Q: The target is an Acinetobacter helix-turn-helix domain-containing protein: MLDKKFFNTPLGLKHILAYELYVTHGLYQKDIAKFLGCSNNTVANYVKKLNKYKHLNDFKVLIEAKSDQVKDALIQINNSTNFPIS

The starting binder is an antibody Fv: VH: QVQLQQSGPRLVRPSQTLSLTCAISGDSLTSDYIYWNWIRQSPSRGLEWLGYTDDDGSFGNDYAVSVKSRITVNPDTSRNQFTLQLNSVTPEDTALYYCARALLRTVFDYWGQGTLVTVSS VL: QSALTQPASVSGSPGQSITISCTGTSSDIGAYNSVSWYQQHPDKAPKVLLYNVDGRASGVSSRFSGSKSGNTASLTISGLQAEDQADYHCSSRTTSDQIVFGGGTKLTVL

Backbone model:
């Protein structure tokens, strides 16, 4: 079902970042692709893959466990864009 | 400080093209992760997103379905400004038009002063 | 017709709390947490209050808070003050890359 080992890899983290930046923080796919260093289609595939799990408690726990990495990504993006994060 | 200054005609006749310009100061049209939008407001439809452009249009623009056949949003990087063209207007296009900067797609953090455009004969 | 449904008006007295709802579908509010709230005083452009459901924009009072459950987002204003009298708009993106607003809510402080 949810492969927790995968999400501790660099590729697994990219999946989490793509999902959270798109779903929770509202970035466009092309901006996420630029930040992650991949194609728009790759971002779309990552988001689609993780969207299947959005109702699972294990997935919600995984997202919370990676919240610092998501915050770091937003800070890096904000430093480039003068974004008003409170 | 980011400022968006709008200009353009306030009266447009039916079937003509509505054209507005938004000049950006305190930021660059080419800033990463930023989208430049047009939004209008009318009593009957409230706030209505019309479309956006990015830095030079190379990744394409998205437009609201309701106006997609009639709208163009163009960047002008040399003047640090962007434009709205809405073709074949009718009185239903009468509205207060805003340009706005978007962060995170739905975070419109800077708005122009607004331009009330009336479409009538 | 607005894609997101808000009450046309709400009212409250100074010091009270009020909540404004914003109801969409599984293709917008229900799909993403990209919900923003805007305050608009007469003859002025909208001003962003909240983003990503519950994030406060810089300089916005902690009296403004947000939440989401299912297809409905909510703005709560606690400790109402006279200057809170304004129109309030919600926004979301959709699964078809559209940006949609609610119809707006006029808040009257009595």
């Amino acid at each position: 079902m949810l492969d927790k080992k995968f999400f501790n890899t660099p590729l697994g983290l990219k999946h989490i970042l793509a999902y959270e930046l798109y779903v929770t923080h509202g970035l466009y796919q092309k901006d996420i692709a630029k930040f992650l260093g991949c194609s728009n289609n790759t971002v779309a595939n990552y988001v689609k893959k993780l969207n299947k799990y959005k109702h699972l408690n294990d997935f919600k726990v995984l997202i919370e466990a990676k919240s610092d990495q998501v915050k770091d990504a937003l800070i890096q993006i904000n430093n480039s864009t003068n974004f008003p994060i409170s | 400080q980011v400022q968006l200054q709008q200009s353009g005609p306030r009266l447009v006749r039916p079937s003509q093209t509505l054209s507005l310009t938004c000049a950006i100061s305190g930021d660059s049209l080419t800033s990463d992760y930023i989208y430049w939008n047009w939004i209008r407001q009318s009593p009957s439809r409230g706030l209505e997103w019309l479309g956006y452009t990015d830095d030079d249009g190379s990744f394409g623009n998205d437009y609201a379905v309701s106006v997609k056949s009639r709208i163009t949003v163009n960047p002008d990087t040399s003047r640090n400004q962007f434009t709205l063209q809405l073709n074949s207007v009718t009185p239903e296009d009468t509205a207060l038009y805003y340009c706005a900067r978007a962060l995170l797609r739905t975070v419109f953090d800077y708005w122009g002063q607004g331009t009330l455009v009336t479409v009538s004969s | 017709q607005s894609a997101l449904t808000q009450p046309a008006s709400v009212s409250g007295s100074p010091g009270q709390s009020i909540t404004i709802s914003c109801t969409g579908t599984s293709s917008d509010i229900g799909a993403y947490n990209s919900v923003s709230w805007y305050q608009q005083h007469p003859d002025k452009a909208p001003k962003v209050l909240l983003y990503n459901v519950d994030g406060r924009a810089s300089g916005v009072s902690s009296r403004f808070s947000g939440s989401k459950s299912g297809n409905t987002a909510s703005l709560t204003i606690s400790g109402l003050q006279a200057e809170d009298q304004a129109d309030y708009h919600c926004s979301s993106r959709t699964t078809s890359d559209q940006i949609v607003f609610g119809g707006g809510t006029k808040l009257t402080v009595l």

Where do they meet?

A: The antibody is modelled against two largely helical stretches of the target, Tyr22 to Lys34 and Ile77 onward into the C-terminal tail. Numbering runs sequentially along each chain. All structures and effects on binding here are computational predictions, not measurements.

Q: Light-chain Arg56 hydrogen-bonds through its backbone to target Ser86. Would you expect p.Arg56Ser to help engagement?

A: No, it is predicted to hinder it, and the mutant has no reliable placement. Serine has the same backbone, so that bond alone doesn't explain the loss.

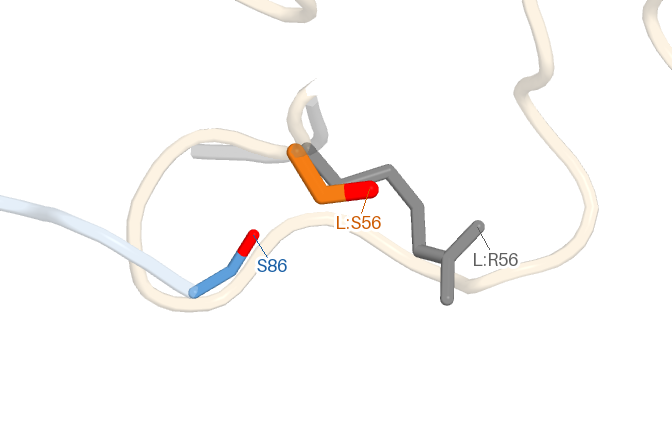
Light-chain p.Arg56Ser overlaid on the baseline pose by target Ser86, with the old side chain gray, the new orange and the target blue. Only one of the repeated predictions is pictured each time, with dashes for its possible hydrogen bonds; only those that persist from model to model count as bonds in the text.

Q: Heavy-chain Tyr35 rests against target Tyr28, Lys30 and Asp31, hydrogen-bonding to the last. How does p.Tyr35Leu fare against the baseline?

A: It fares worse in the prediction, with no dependable pose. Leucine lacks both ring and hydroxyl, and either could matter on this polar patch.

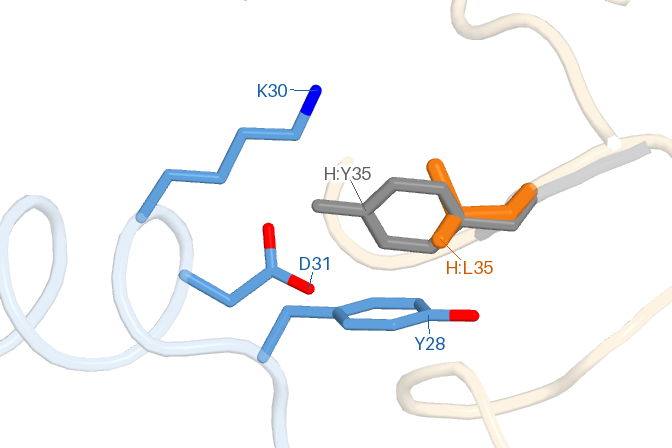
Heavy-chain p.Tyr35Leu overlaid on the baseline pose, with target Tyr28, Lys30 and Asp31.

Q: Heavy-chain Tyr33 contacts target Asp31, Ile77 and Thr81. What's the verdict on p.Tyr33Phe?

A: Indifferent: no real change in predicted binding. Phenylalanine keeps those contacts and adds target Phe83 as the pose shifts. The ring seems sufficient here, but the baseline retains tyrosine.

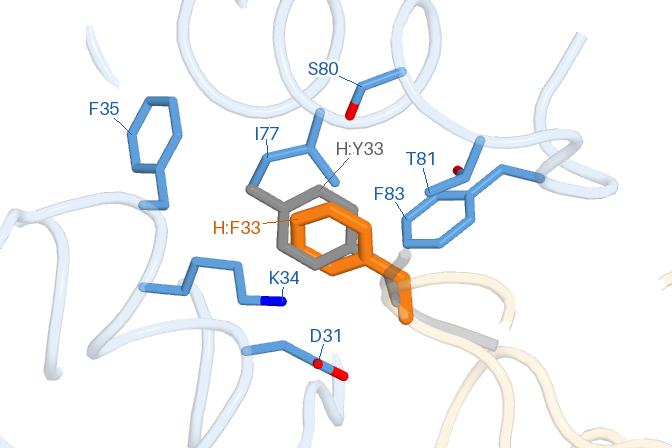
Heavy-chain p.Tyr33Phe among target Asp31, Ile77, Thr81 and Phe83.

Q: Light-chain Tyr32 lies against target Tyr22 and Val23, with a hydrogen bond to the former. Should p.Tyr32Thr help?

A: No, weaker engagement is expected, and the complex becomes uncertain. Threonine keeps a hydroxyl but probably cannot match the ring's reach or surface.

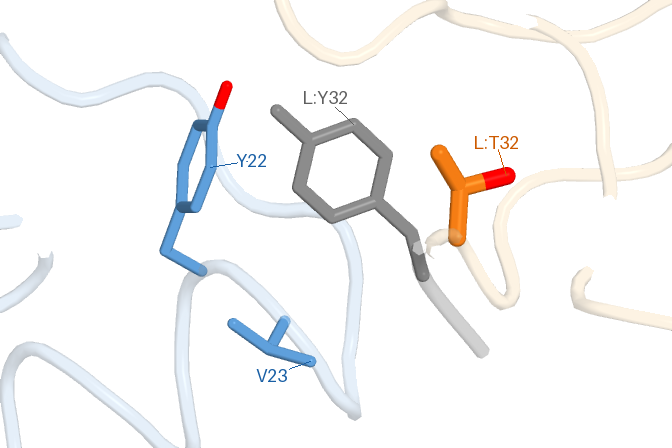
Light-chain p.Tyr32Thr beside target Tyr22 and Val23.

Q: Light-chain Ser58 grazes target Pro84. How does p.Ser58Arg compare?

A: It is predicted to fare about equally and isn't kept. Arginine finds no lasting partner, although contacts rearrange elsewhere, which suggests a peripheral position.

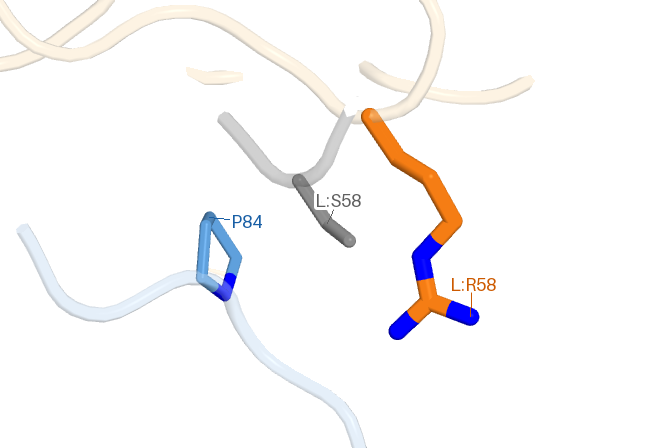
Light-chain p.Ser58Arg near target Pro84.

Q: Heavy-chain Leu104 sits against target His25, Leu27 and Phe83. What's the call on p.Leu104Met?

A: Indifferent: computed binding is similar, so leucine stays. Methionine keeps target His25 and Leu27 and trades Phe83 for Ile85. One sizeable hydrophobic side chain can apparently stand in for another.

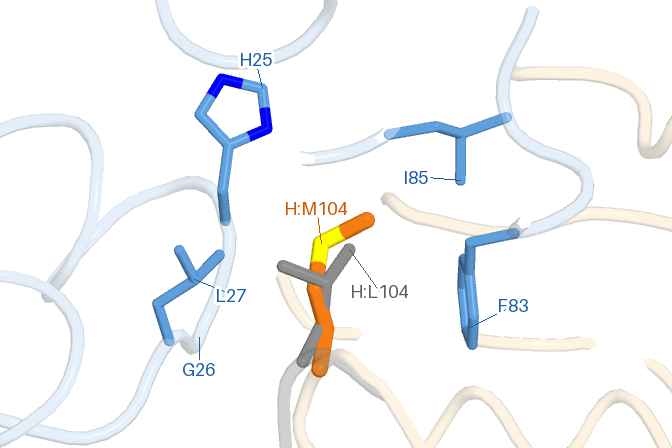
Heavy-chain p.Leu104Met with target His25, Leu27, Phe83 and Ile85.

Q: Back at light-chain Tyr32, which contacts target Tyr22 and Val23, would p.Tyr32Asn help?

A: No, it is predicted to hinder engagement, and no clear arrangement emerges. Both threonine and asparagine can hydrogen-bond, so the missing ingredient is probably tyrosine's long aromatic body.

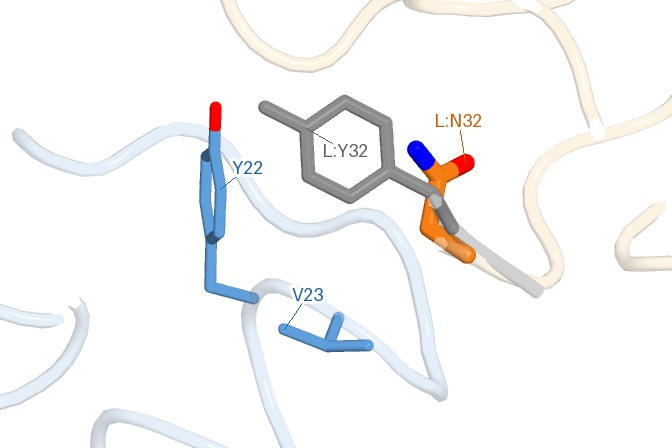
Light-chain p.Tyr32Asn beside target Tyr22 and Val23.

Q: Light-chain Asn52 leans on target His25. How does the p.Asn52Leu mutant fare?

A: Worse, by prediction, and its position on the target is unsettled. Leucine is roughly similar in size, so the histidine may prefer a polar amide as its neighbour.

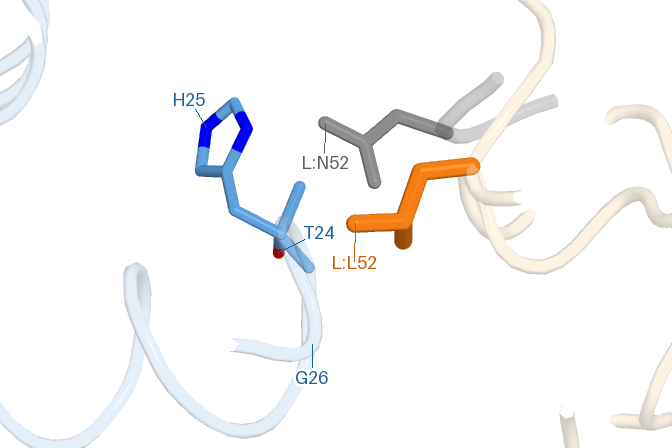
Light-chain p.Asn52Leu by target Thr24, His25 and Gly26.

Q: Heavy-chain Asp55 has no consistent target contact. What's the verdict on p.Asp55Tyr?

A: Favorable: stronger predicted binding, making this the baseline. Tyrosine only brushes target Lys30 and Lys34, while heavy-chain Leu103 gains contact with target Asn78. These contacts don't clearly explain the gain, which may be indirect.

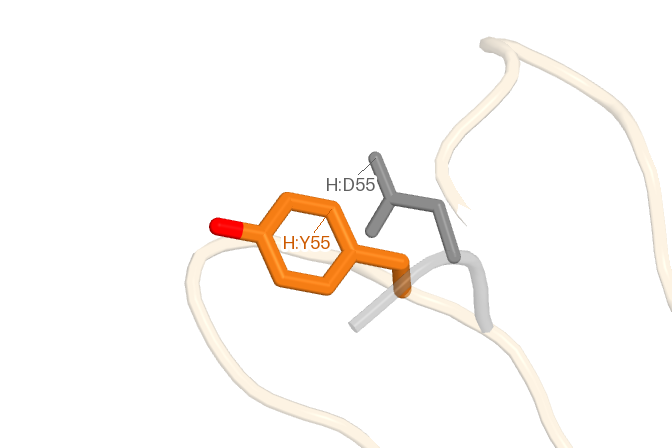
Heavy-chain p.Asp55Tyr, with no target residue close enough to draw.

Q: Light-chain Gly55 has no regular partner on the target. Would you expect p.Gly55Ile to help?

A: Yes, a large gain is predicted, and the substitution joins the baseline. Isoleucine lies against target Lys71, Leu74 and Ile75, probably covering a hydrophobic helix face that glycine leaves bare. New hydrogen bonds also link heavy-chain Arg101 to the backbone of target Thr81, and the backbone of light-chain Asn33 to target His25.

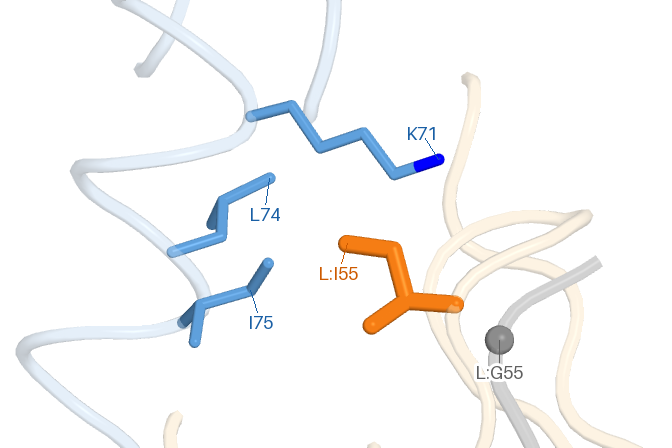
Light-chain p.Gly55Ile with target Lys71, Leu74 and Ile75.

Q: In this baseline, heavy-chain Leu104 touches target Leu27, Asp31 and Ile77. How does p.Leu104Val compare?

A: It is predicted to fare worse. Valine keeps target Leu27 and Ile77 but loses Asp31, and heavy-chain Tyr35 loses a hydrogen bond to target Lys30. Since methionine is tolerated in the earlier setting, valine is probably too short.

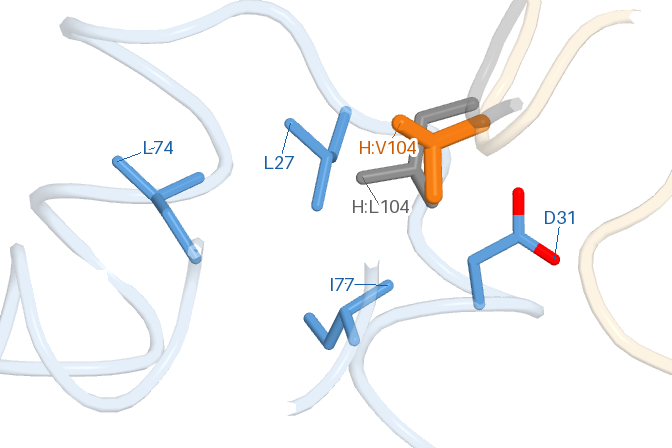
Heavy-chain p.Leu104Val among target Leu27, Asp31, Leu74 and Ile77.

Q: Heavy-chain Arg105 rests on target Tyr28. What's the call on p.Arg105Ser?

A: Indifferent: modelled binding holds steady, and the baseline stands. Serine only skims that tyrosine, but light-chain Arg93 now packs against it and hydrogen-bonds to it, perhaps compensating.

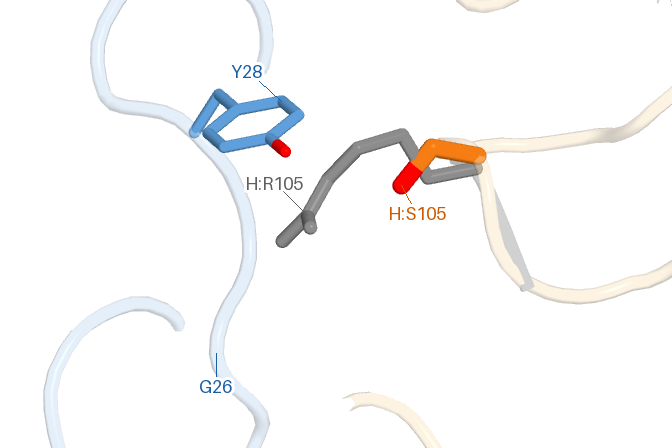
Heavy-chain p.Arg105Ser near target Gly26 and Tyr28.

Q: Heavy-chain Tyr110 just reaches target Asn82. Should p.Tyr110Ser help?

A: No, predicted engagement seems unaffected, so tyrosine stays. Serine makes no persistent contact, and the original glancing one probably contributes little.

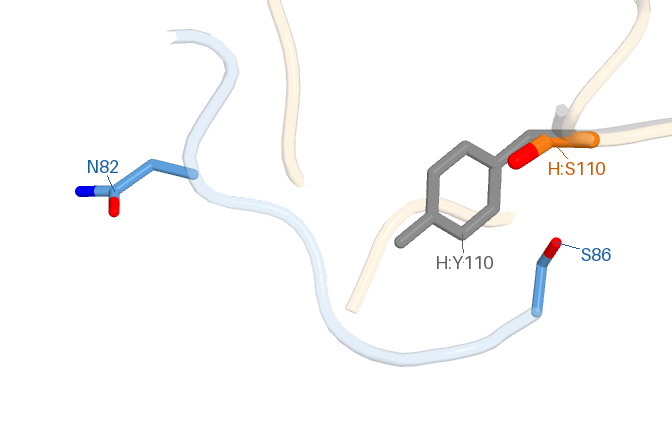
Heavy-chain p.Tyr110Ser near target Asn82 and Ser86.

Q: Heavy-chain Leu103 nestles against target Asn78 and Thr81. How does p.Leu103Arg fare?

A: Worse, as computed. Arginine hydrogen-bonds to target Asn78 and Thr81 and to the backbones of Ile77 and Phe83. However, the pose shifts, and despite some gains elsewhere, heavy-chain Asp32 stops packing against target Lys34 and heavy-chain Tyr33 loses target Phe35. Accommodating the long, charged side chain seemingly costs more than its bonds repay.

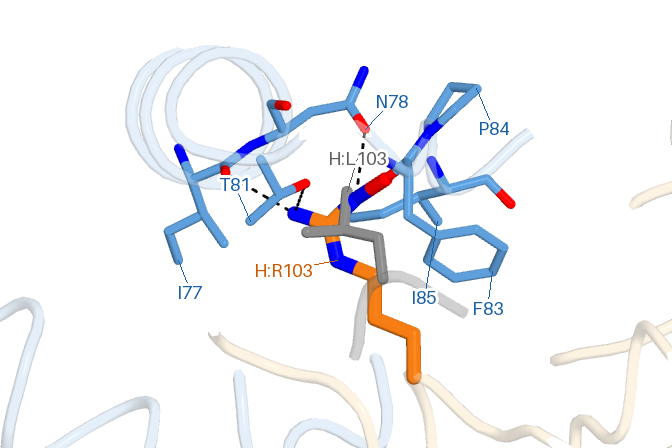
Heavy-chain p.Leu103Arg among target Ile77, Asn78, Thr81, Phe83 and Ile85.

Q: With heavy-chain Leu103 still against target Asn78 and Thr81, what's the verdict on p.Leu103Val?

A: Favorable: stronger binding is predicted, and valine is carried forward. It touches the same residues, so the contacts don't explain the gain, though a compact side chain may fit more easily against this helix.

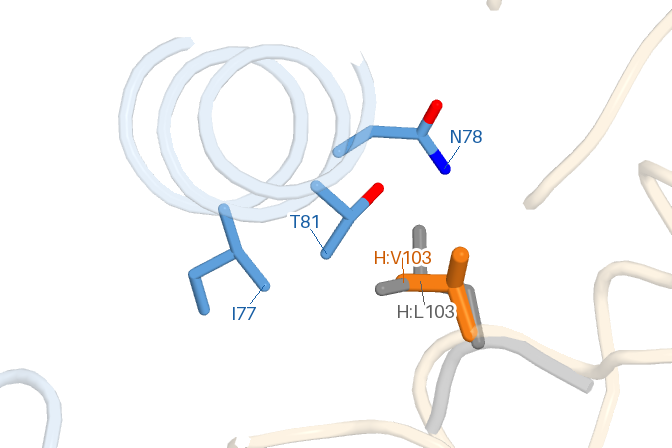
Heavy-chain p.Leu103Val with target Ile77, Asn78 and Thr81.

Q: Which design comes out best overall?

A: The one combining heavy-chain p.Asp55Tyr and p.Leu103Val with light-chain p.Gly55Ile. Its interface is confidently modelled, and it is predicted to bind far better than the start: VH: QVQLQQSGPRLVRPSQTLSLTCAISGDSLTSDYIYWNWIRQSPSRGLEWLGYTDYDGSFGNDYAVSVKSRITVNPDTSRNQFTLQLNSVTPEDTALYYCARAVLRTVFDYWGQGTLVTVSS VL: QSALTQPASVSGSPGQSITISCTGTSSDIGAYNSVSWYQQHPDKAPKVLLYNVDIRASGVSSRFSGSKSGNTASLTISGLQAEDQADYHCSSRTTSDQIVFGGGTKLTVL

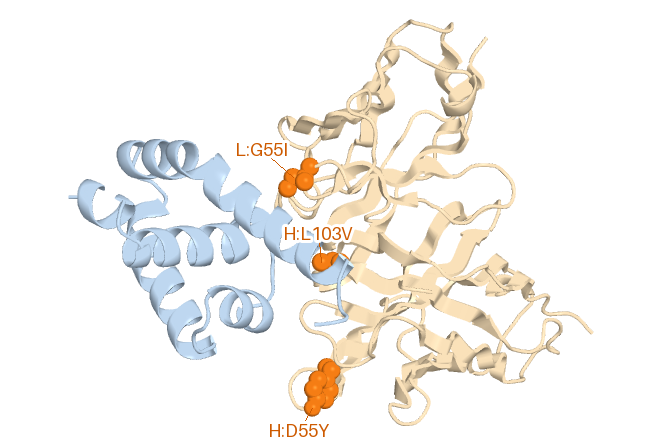
The final complex, with the target pale blue, the binder pale orange and the substituted side chains as orange spheres.

Q: What does this target want from a binder?

A: The predictions favor a hydrophobic side chain, here isoleucine, at light-chain 55 against target Lys71, Leu74 and Ile75. In the heavy chain they favor compact valine at 103, longer leucine at 104 and, for less clear reasons, tyrosine at 55.

They also favor keeping an aromatic ring at heavy-chain 33, tyrosine at heavy-chain 35 against target Asp31, asparagine at light-chain 52 beside target His25, and tyrosine at light-chain 32, which ends up on target His25 and Gly26. Light-chain 56 does better as arginine than as serine. Heavy-chain Asp32 and Asp54 form salt bridges with target Lys34 and Lys30 respectively, though no mutant tests them. Light-chain 58 and heavy-chain 105 and 110 look more forgiving.

The predictions disfavor shrinking light-chain Tyr32 or heavy-chain Tyr35 or Leu104, putting leucine at light-chain 52, and placing arginine at heavy-chain 103, where extra hydrogen bonds come with a displaced pose.